# Fitting a minibinder to a bacterial tautomerase family protein

The site on this bacterial tautomerase family protein poses a problem of mixed chemistry. Its helices present acidic E86 and E90 alongside the rings of H82 and Y85, while its loops mix polar and charged residues with nonpolar ones. A binder has to cover this surface while compensating for the water it strips from the polar groups.

Target sequence: MSQVKLYGVREQLLPIRERLSDVVHSCVVDALQFPANKRAHRFFYLDKDDFYWPETASERYVILEFMMMEGRTVETKKRLIHLLYERVCEQLDLAVTDLEICILESPAHNWGFRGMTGDEIQLNYTITI

Starting minibinder, 63 residues: SAEEEYQRAKAESRRAFRIYLAVYGGPEAGNPERIREVHDELLRSAFERVRAWKRLQEAKANQ

The predicted pose of the binder on its target:
């Protein structure tokens, strides 16, 4: 299970939201072998005065927060991050300093979907890679 | 021009990132000095690209 929060300045993020969502999802699909038809993206458009970015970045600064079940290897998560930098920065014309990524993990029993906890689902399936 | 400056800084930044990934994913990945070298160049070139982009926006606003 993977959930993505995408943060940025409203005027910068809103026009690119569909392209950004598509590119991010392509990375999740490829790096995590995630089902292509399961996209959970939430956009947070901030007013310029409510969003601070580092001096090495610009008003085009984007933050991606991934919420995931535990179980993927360190190598897989690093591959996801590198793929995000490759595709997002190239396809959306962003400097690497305008993209920040955080992966937050939690145990399967902290997740709920379709009336079950994540560990109830894991009793019937396993998360691989 | 500000546009030409931006395009040059963008090209340099993109090249620096590709070099970083190649070093990171290749035989030199275990060499801390080499990693630091390509990392520092990546950051330097990315900052220059951002500054060039900001100067380009300022130039457009003054037209």
């Amino acid at each position: 299970m993977s959930q993505v929060k995408l943060y940025g300045v409203r005027e910068q993020l809103l026009p690119i939201r569909e392209r950004l969502s598509d590119v991010v999802h392509s990375c999740v699909v490829d790096a995590l072998q995630f089902p292509a038809n399961k996209r959970a993206h939430r956009f947070f458009y901030l007013d310029k005065d409510d969003f601070y970015w580092p001096e090495t970045a610009s008003e085009r600064y984007v933050i991606l927060e991934f919420m995931m079940m535990e179980g993927r290897t360190v190598e897989t998560k690093k591959r996801l991050i590198h793929l995000l930098y490759e595709r997002v920065c190239e396809q959306l014309d962003l400097a690497v300093t305008d993209l920040e990524i955080c992966i937050l993990e939690s145990p399967a029993h902290n997740w709920g979907f379709r009336g079950m906890t994540g560990d109830e689902i894991q009793l019937n399936y396993t998360i691989t890679i | 021009s500000a546009e030409e400056e931006y395009q040059r800084a963008k090209a340099e930044s993109r090249r620096a990132f590709r070099i970083y990934l190649a070093v990171y994913g290749g035989p030199e990945a275990g060499n801390p000095e080499r990693i630091r070298e390509v990392h520092d160049e990546l950051l330097r070139s990315a900052f220059e690209r951002v500054r060039a982009w900001k100067r380009l926006q300022e130039a457009k606003a003054n037209q």

All structures and binding effects described here are predicted by computation, and none is measured. Each variant is compared with the parent sequence, meaning the best design so far. At the start, binder helix 1 runs along the target from H82 to V96, and helix 2 meets the target loops at T56–R60 and D93–V96.

## F17->H and V50->A

Q: Would you expect F17->H with V50->A to destabilise the binder–target complex?

A: Yes, the complex is likely destabilised severely. In the parent sequence, F17 lies against target Y85, E86 and V96, and V50 against target A57 and S58. The variant cannot be placed reliably on the target. A more polar ring and a shorter side chain may weaken both patches, but their effects cannot be separated.

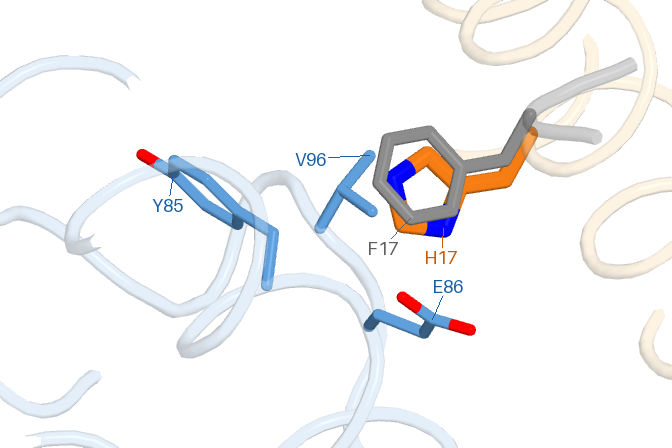
F17->H beside target Y85, E86 and V96, with the old side chain gray, the new one orange and target residues blue. The close-ups each come from a single predicted structure, whose polar contacts are dashed; the text goes by what most predictions agree on, which may be fewer bonds.

## F47->L

Q: Does F47->L reduce the binder's predicted affinity for the target?

A: No, it leaves it about as is. On helix 2, leucine rests against target T56 just as phenylalanine does, suggesting that this contact needs no aromatic ring. The parent sequence stays.

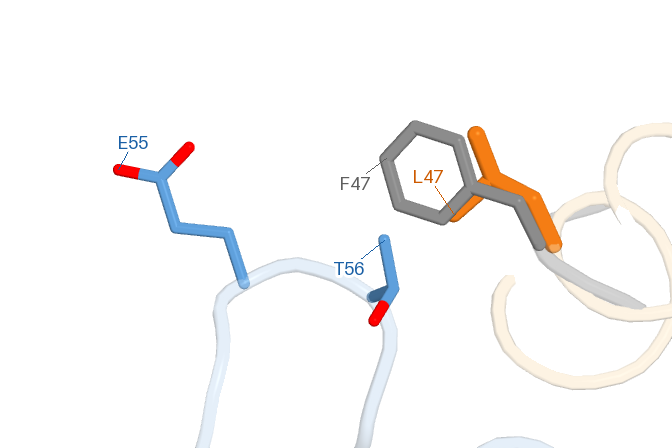
F47->L beside target E55 and T56.

## Y24->K and F47->Y

Q: If we make Y24->K and F47->Y, do we lose predicted affinity?

A: No, predicted affinity is roughly kept. On helix 1, K24 replaces tyrosine's packing against target H82 with a hydrogen bond, while binder L21 loses touch with that histidine. Y47 still meets target T56. The gains and losses may balance, and neither mutation is carried forward.

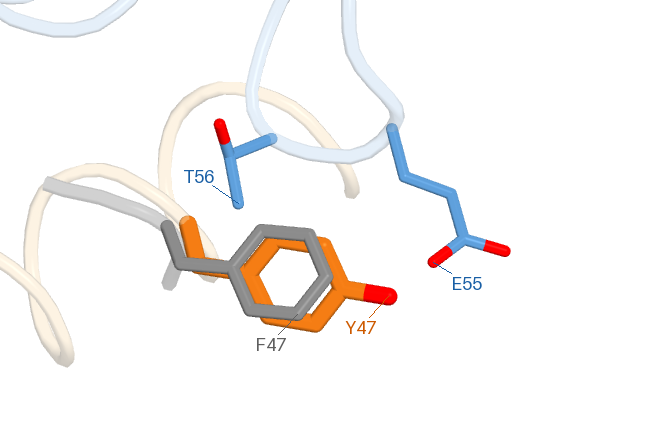
F47->Y near target E55 and T56.

## R14->E and V50->S

Q: What do R14->E and V50->S do to affinity for the target?

A: They are predicted to reduce it sharply, leaving no dependable binding arrangement. Binder R14 forms a salt bridge with target E90, which a glutamate would probably repel. Serine also offers less nonpolar surface than V50 to target A57 and S58. Either mutation could be responsible.

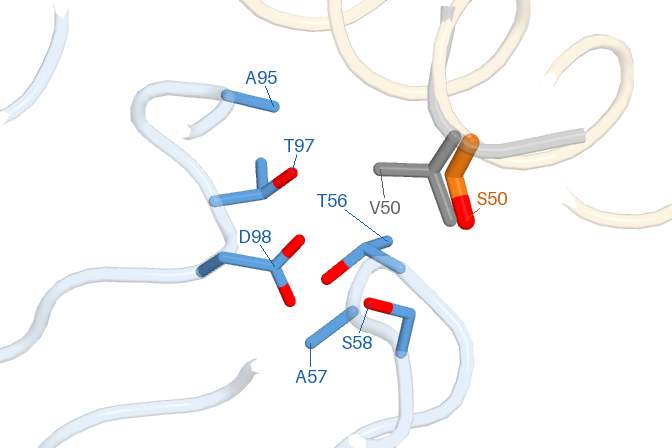
V50->S, with the variant laid onto the parent's pose, among target T56, A57, S58, A95, T97 and D98.

## W53->Q

Q: Would you expect W53->Q to destabilise the complex?

A: Yes, the complex is likely much less stable. W53 on binder helix 2 lies across target S58, E59 and R60, and with glutamine the binder finds no convincing position. The broad indole ring probably covers this loop in a way that a narrow, flexible amide cannot.

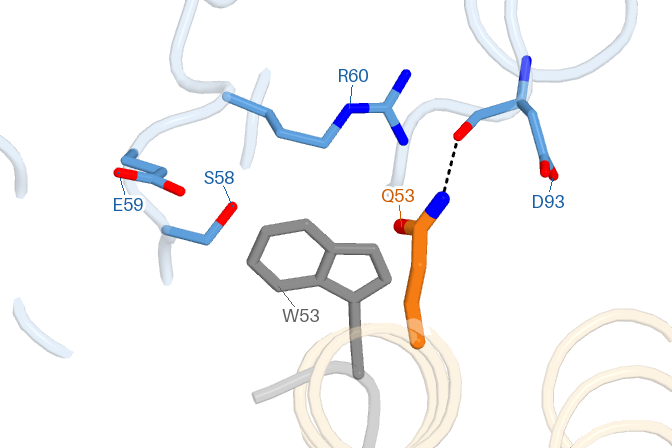
W53->Q beside target S58, E59, R60 and D93.

## A46->I and R49->F

Q: Do A46->I and R49->F reduce the binder's predicted affinity?

A: Yes, they reduce it greatly, and the binder's placement becomes uncertain. On helix 2, A46 only grazes target A95, V96 and T97, while R49 touches target A95 and forms a salt bridge with D93. Isoleucine may crowd the loop, and phenylalanine cannot pair with an acid, but neither explanation is tested alone.

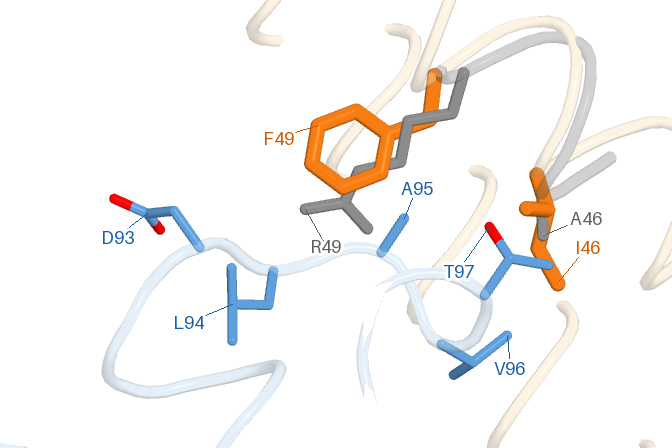
R49->F and A46->I along target D93, L94, A95, V96 and T97.

## W53->D

Q: If we make W53->D, do we lose affinity?

A: Yes, predicted affinity falls steeply, and no trustworthy complex emerges. Aspartate is short and would bring negative charge near target E59. Since neutral glutamine also fares badly, losing tryptophan's coverage of target S58–R60 is the simpler inference.

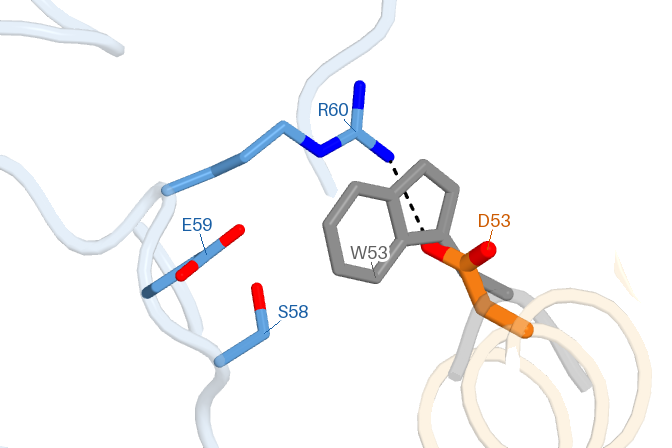
W53->D beside target S58, E59 and R60.

## K10->L

Q: What does K10->L do to affinity for the target?

A: It reduces computed affinity drastically. K10 on binder helix 1 lies against target D93 and forms a salt bridge with it. Leucine offers hydrocarbon without charge, and the variant has no reliable placement, which suggests that the charge pairing matters.

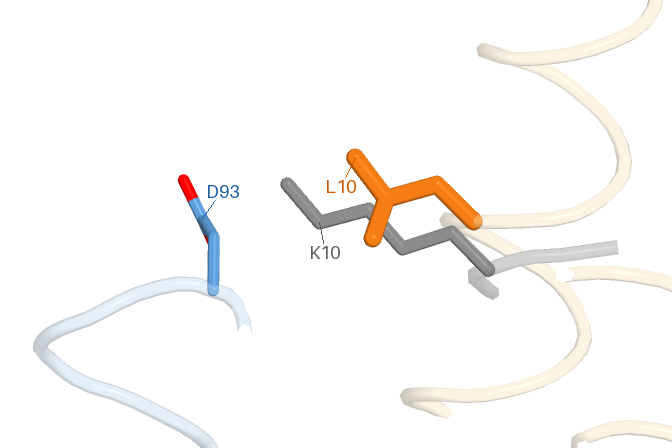
K10->L next to target D93.

## F17->Y and F47->R

Q: Would you expect F17->Y with F47->R to destabilise the complex?

A: Yes, the complex is likely destabilised. Y17 keeps target V96 but loses Y85 and E86, and R47 only brushes target E55 and T56. Binder A46 gains contact with target T97, but L21 and Y24 part from target H82, and W53 from target S58. The added hydroxyl may shift how the binder sits, although the arginine could also contribute.

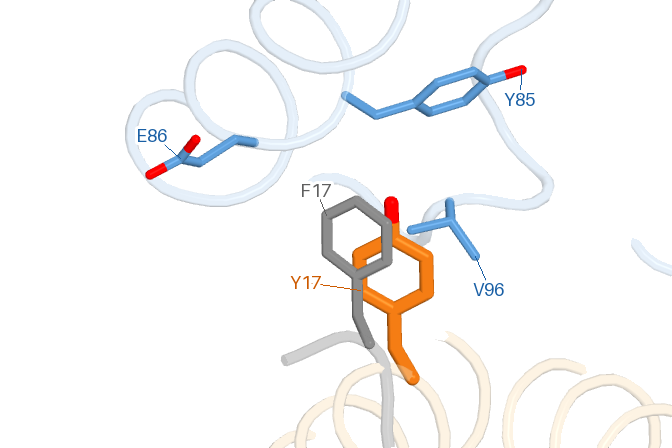
F17->Y beside target Y85, E86 and V96.

## F47->R and R49->M

Q: Do F47->R and R49->M reduce the binder's predicted affinity?

A: No, they raise it, and this variant becomes the parent sequence. R47 keeps the contact with target T56 and adds a salt bridge to E55. M49 gives up the bridge to target D93 and lies against nonpolar L94 and A95, a plausible match for methionine.

Binder R14 now pairs with target D93, rests against E90 and hydrogen-bonds to the E90 backbone. These gains apparently outweigh the loss of binder Y6's hydrogen bond to target D93 and of the contacts that V50 and K54 make with target A57. The credit belongs to the mutations jointly.

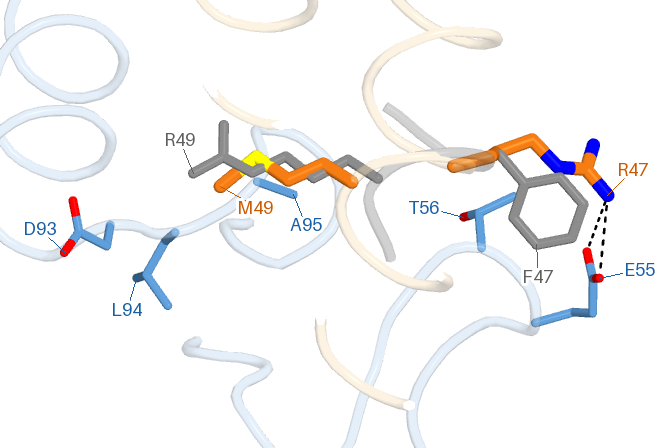
R49->M and F47->R with target E55, T56, D93, L94 and A95.

## R14->Y and L21->H

Q: If we make R14->Y and L21->H, do we lose affinity?

A: Yes, modelled affinity falls a long way. Y14 touches target C89 and E90 and hydrogen-bonds to the backbone of C89 and L94, but arginine's salt bridge to D93 is gone. H21, further along helix 1, meets target H82 as leucine does. The cost may come from lost charge at 14, added polarity at 21, or both.

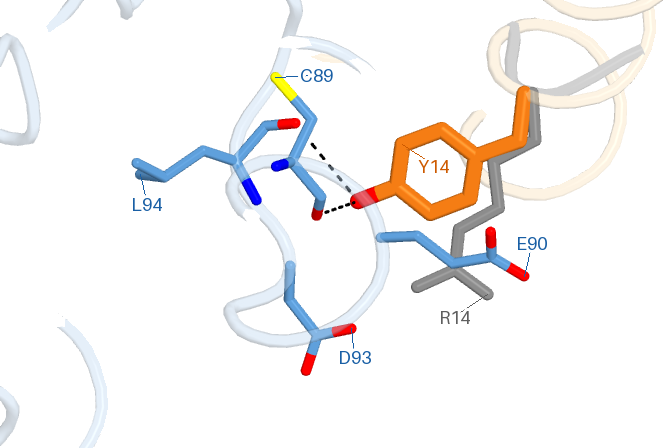
R14->Y among target C89, E90, D93 and L94.

## R14->Y and W53->H

Q: What do R14->Y and W53->H do to affinity for the target?

A: They are predicted to reduce it. Y14 again trades the bridge to target D93 for backbone hydrogen bonds to C89 and L94. H53 touches and hydrogen-bonds to target R60 but loses S58 and E59. Binder Y6 and K10 gain hydrogen bonds to target D93 and the E90 backbone, respectively, while F17 leaves target Y85 and E86, and L21 leaves target H82. The new bonds seem not to repay the lost packing and charge.

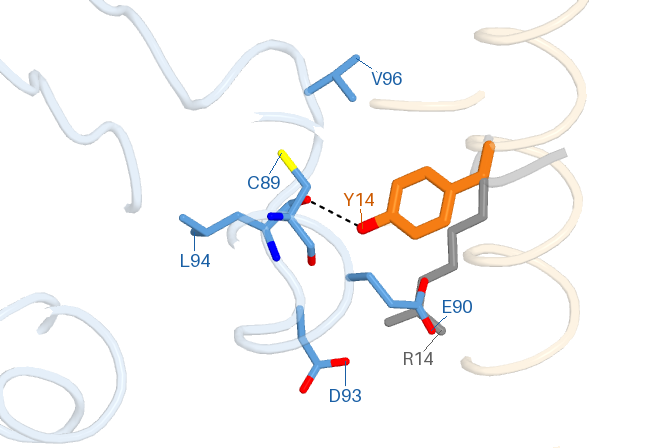
R14->Y with target C89, E90, D93, L94 and V96.

## K10->R and K54->Q

Q: Would you expect K10->R with K54->Q to destabilise the complex?

A: Yes, the complex is likely destabilised. R10 preserves the salt bridge to target D93 and adds a hydrogen bond to the E90 backbone. On helix 2, however, Q54 scarcely reaches target S58, where lysine rests, and W53 also loses that serine. Looser contact with this loop may explain the result, though neither mutation is isolated.

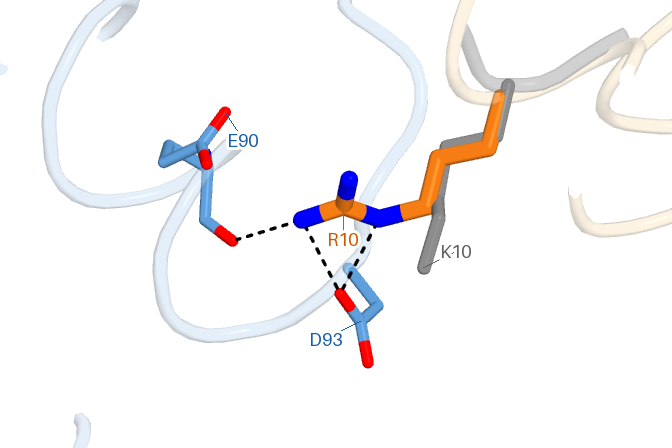
K10->R beside target E90 and D93.

## K10->E

Q: Does K10->E reduce the binder's predicted affinity?

A: Yes, it reduces it heavily, and no credible bound position remains. Glutamate would face target D93 with a like charge. Together with the leucine variant, this points to a need for positive charge at binder position 10.

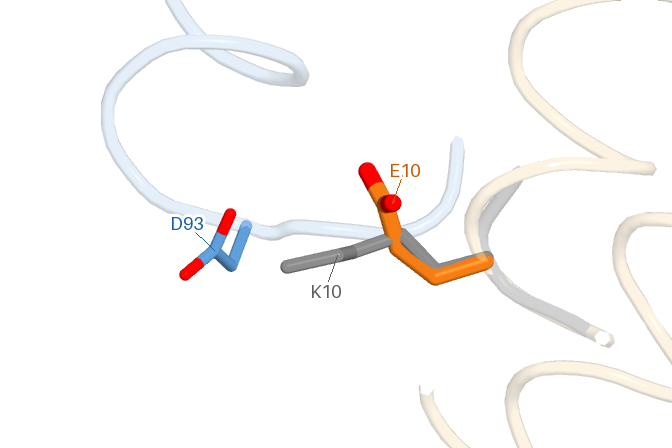
K10->E near target D93, with the variant laid onto the parent's pose.

## W53->H

Q: If we make W53->H alone, do we lose affinity?

A: Yes, predicted affinity falls. Histidine touches target R60 and hydrogen-bonds to it, but gives up S58 and E59, and binder K54 also loses target S58. The penalty is milder than that of glutamine or aspartate in the earlier parent sequence, perhaps because a small ring preserves part of tryptophan's coverage.

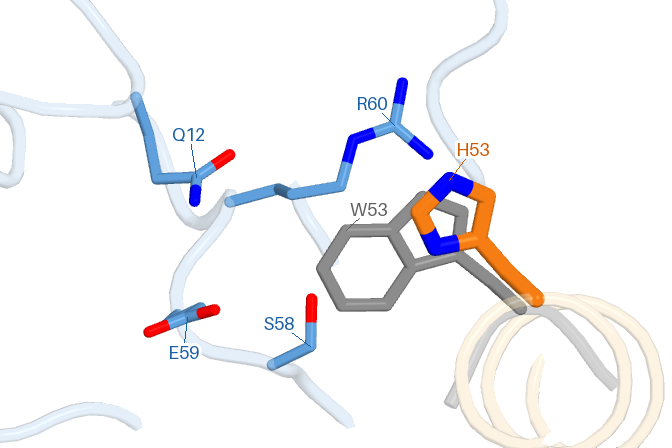
W53->H with target Q12, S58, E59 and R60.

## F17->L

Q: What does F17->L do to affinity for the target?

A: It raises predicted affinity, and the mutation is kept. L17 retains contact with target V96 while giving up Y85 and E86, and binder A46 loses its packing against target T97. These losses do not explain the gain. Possibly a smaller nonpolar side chain fits more comfortably here.

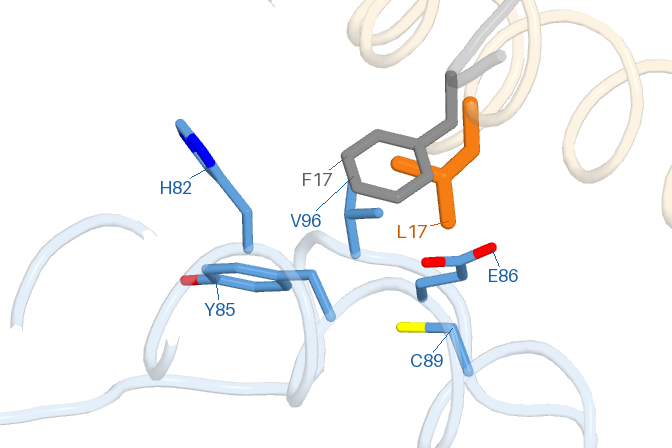
F17->L among target H82, Y85, E86, C89 and V96.

## What this target wants from a binder

The best design carries F17->L, F47->R and R49->M. It is predicted to bind far better than the start, and its interface is modelled with confidence.

Final sequence: SAEEEYQRAKAESRRALRIYLAVYGGPEAGNPERIREVHDELLRSAREMVRAWKRLQEAKANQ

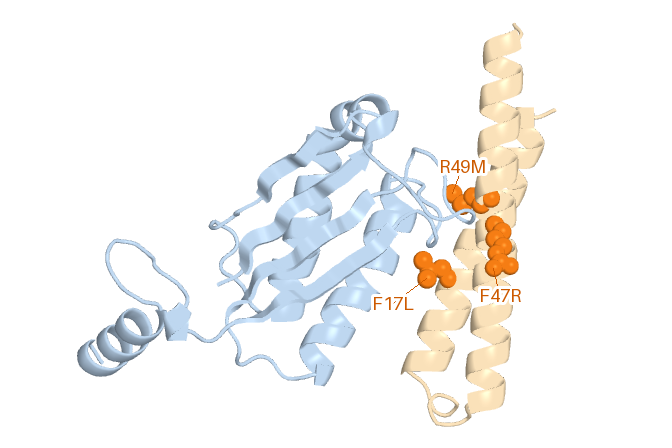
The final complex, with the target pale blue, the binder pale orange and side chains that differ from the start as orange spheres.

On binder helix 1, the predictions favor positive side chains facing the target's acids: K10 pairs with D93, R14 with E90 and D93, and R18 with E90. They prefer leucine to phenylalanine at 17, against target V96, while binder L21 and Y24 cover target H82.

On helix 2, they favor tryptophan at 53 across target S58–R60, with V50 and K54 alongside at target A57 and S58. Methionine at 49, against target L94 and A95, is favored together with arginine at 47. Position 47 appears tolerant, and in the final model it touches target T56 without the salt bridge to E55.

The predictions argue most directly against removing or reversing the charge at binder position 10 and against smaller polar replacements for W53. Variants that lose R14, shrink V50, enlarge A46, replace K54 or put polar rings at 17 or 21 also fare worse, but each has another mutation, so those cautions are less certain.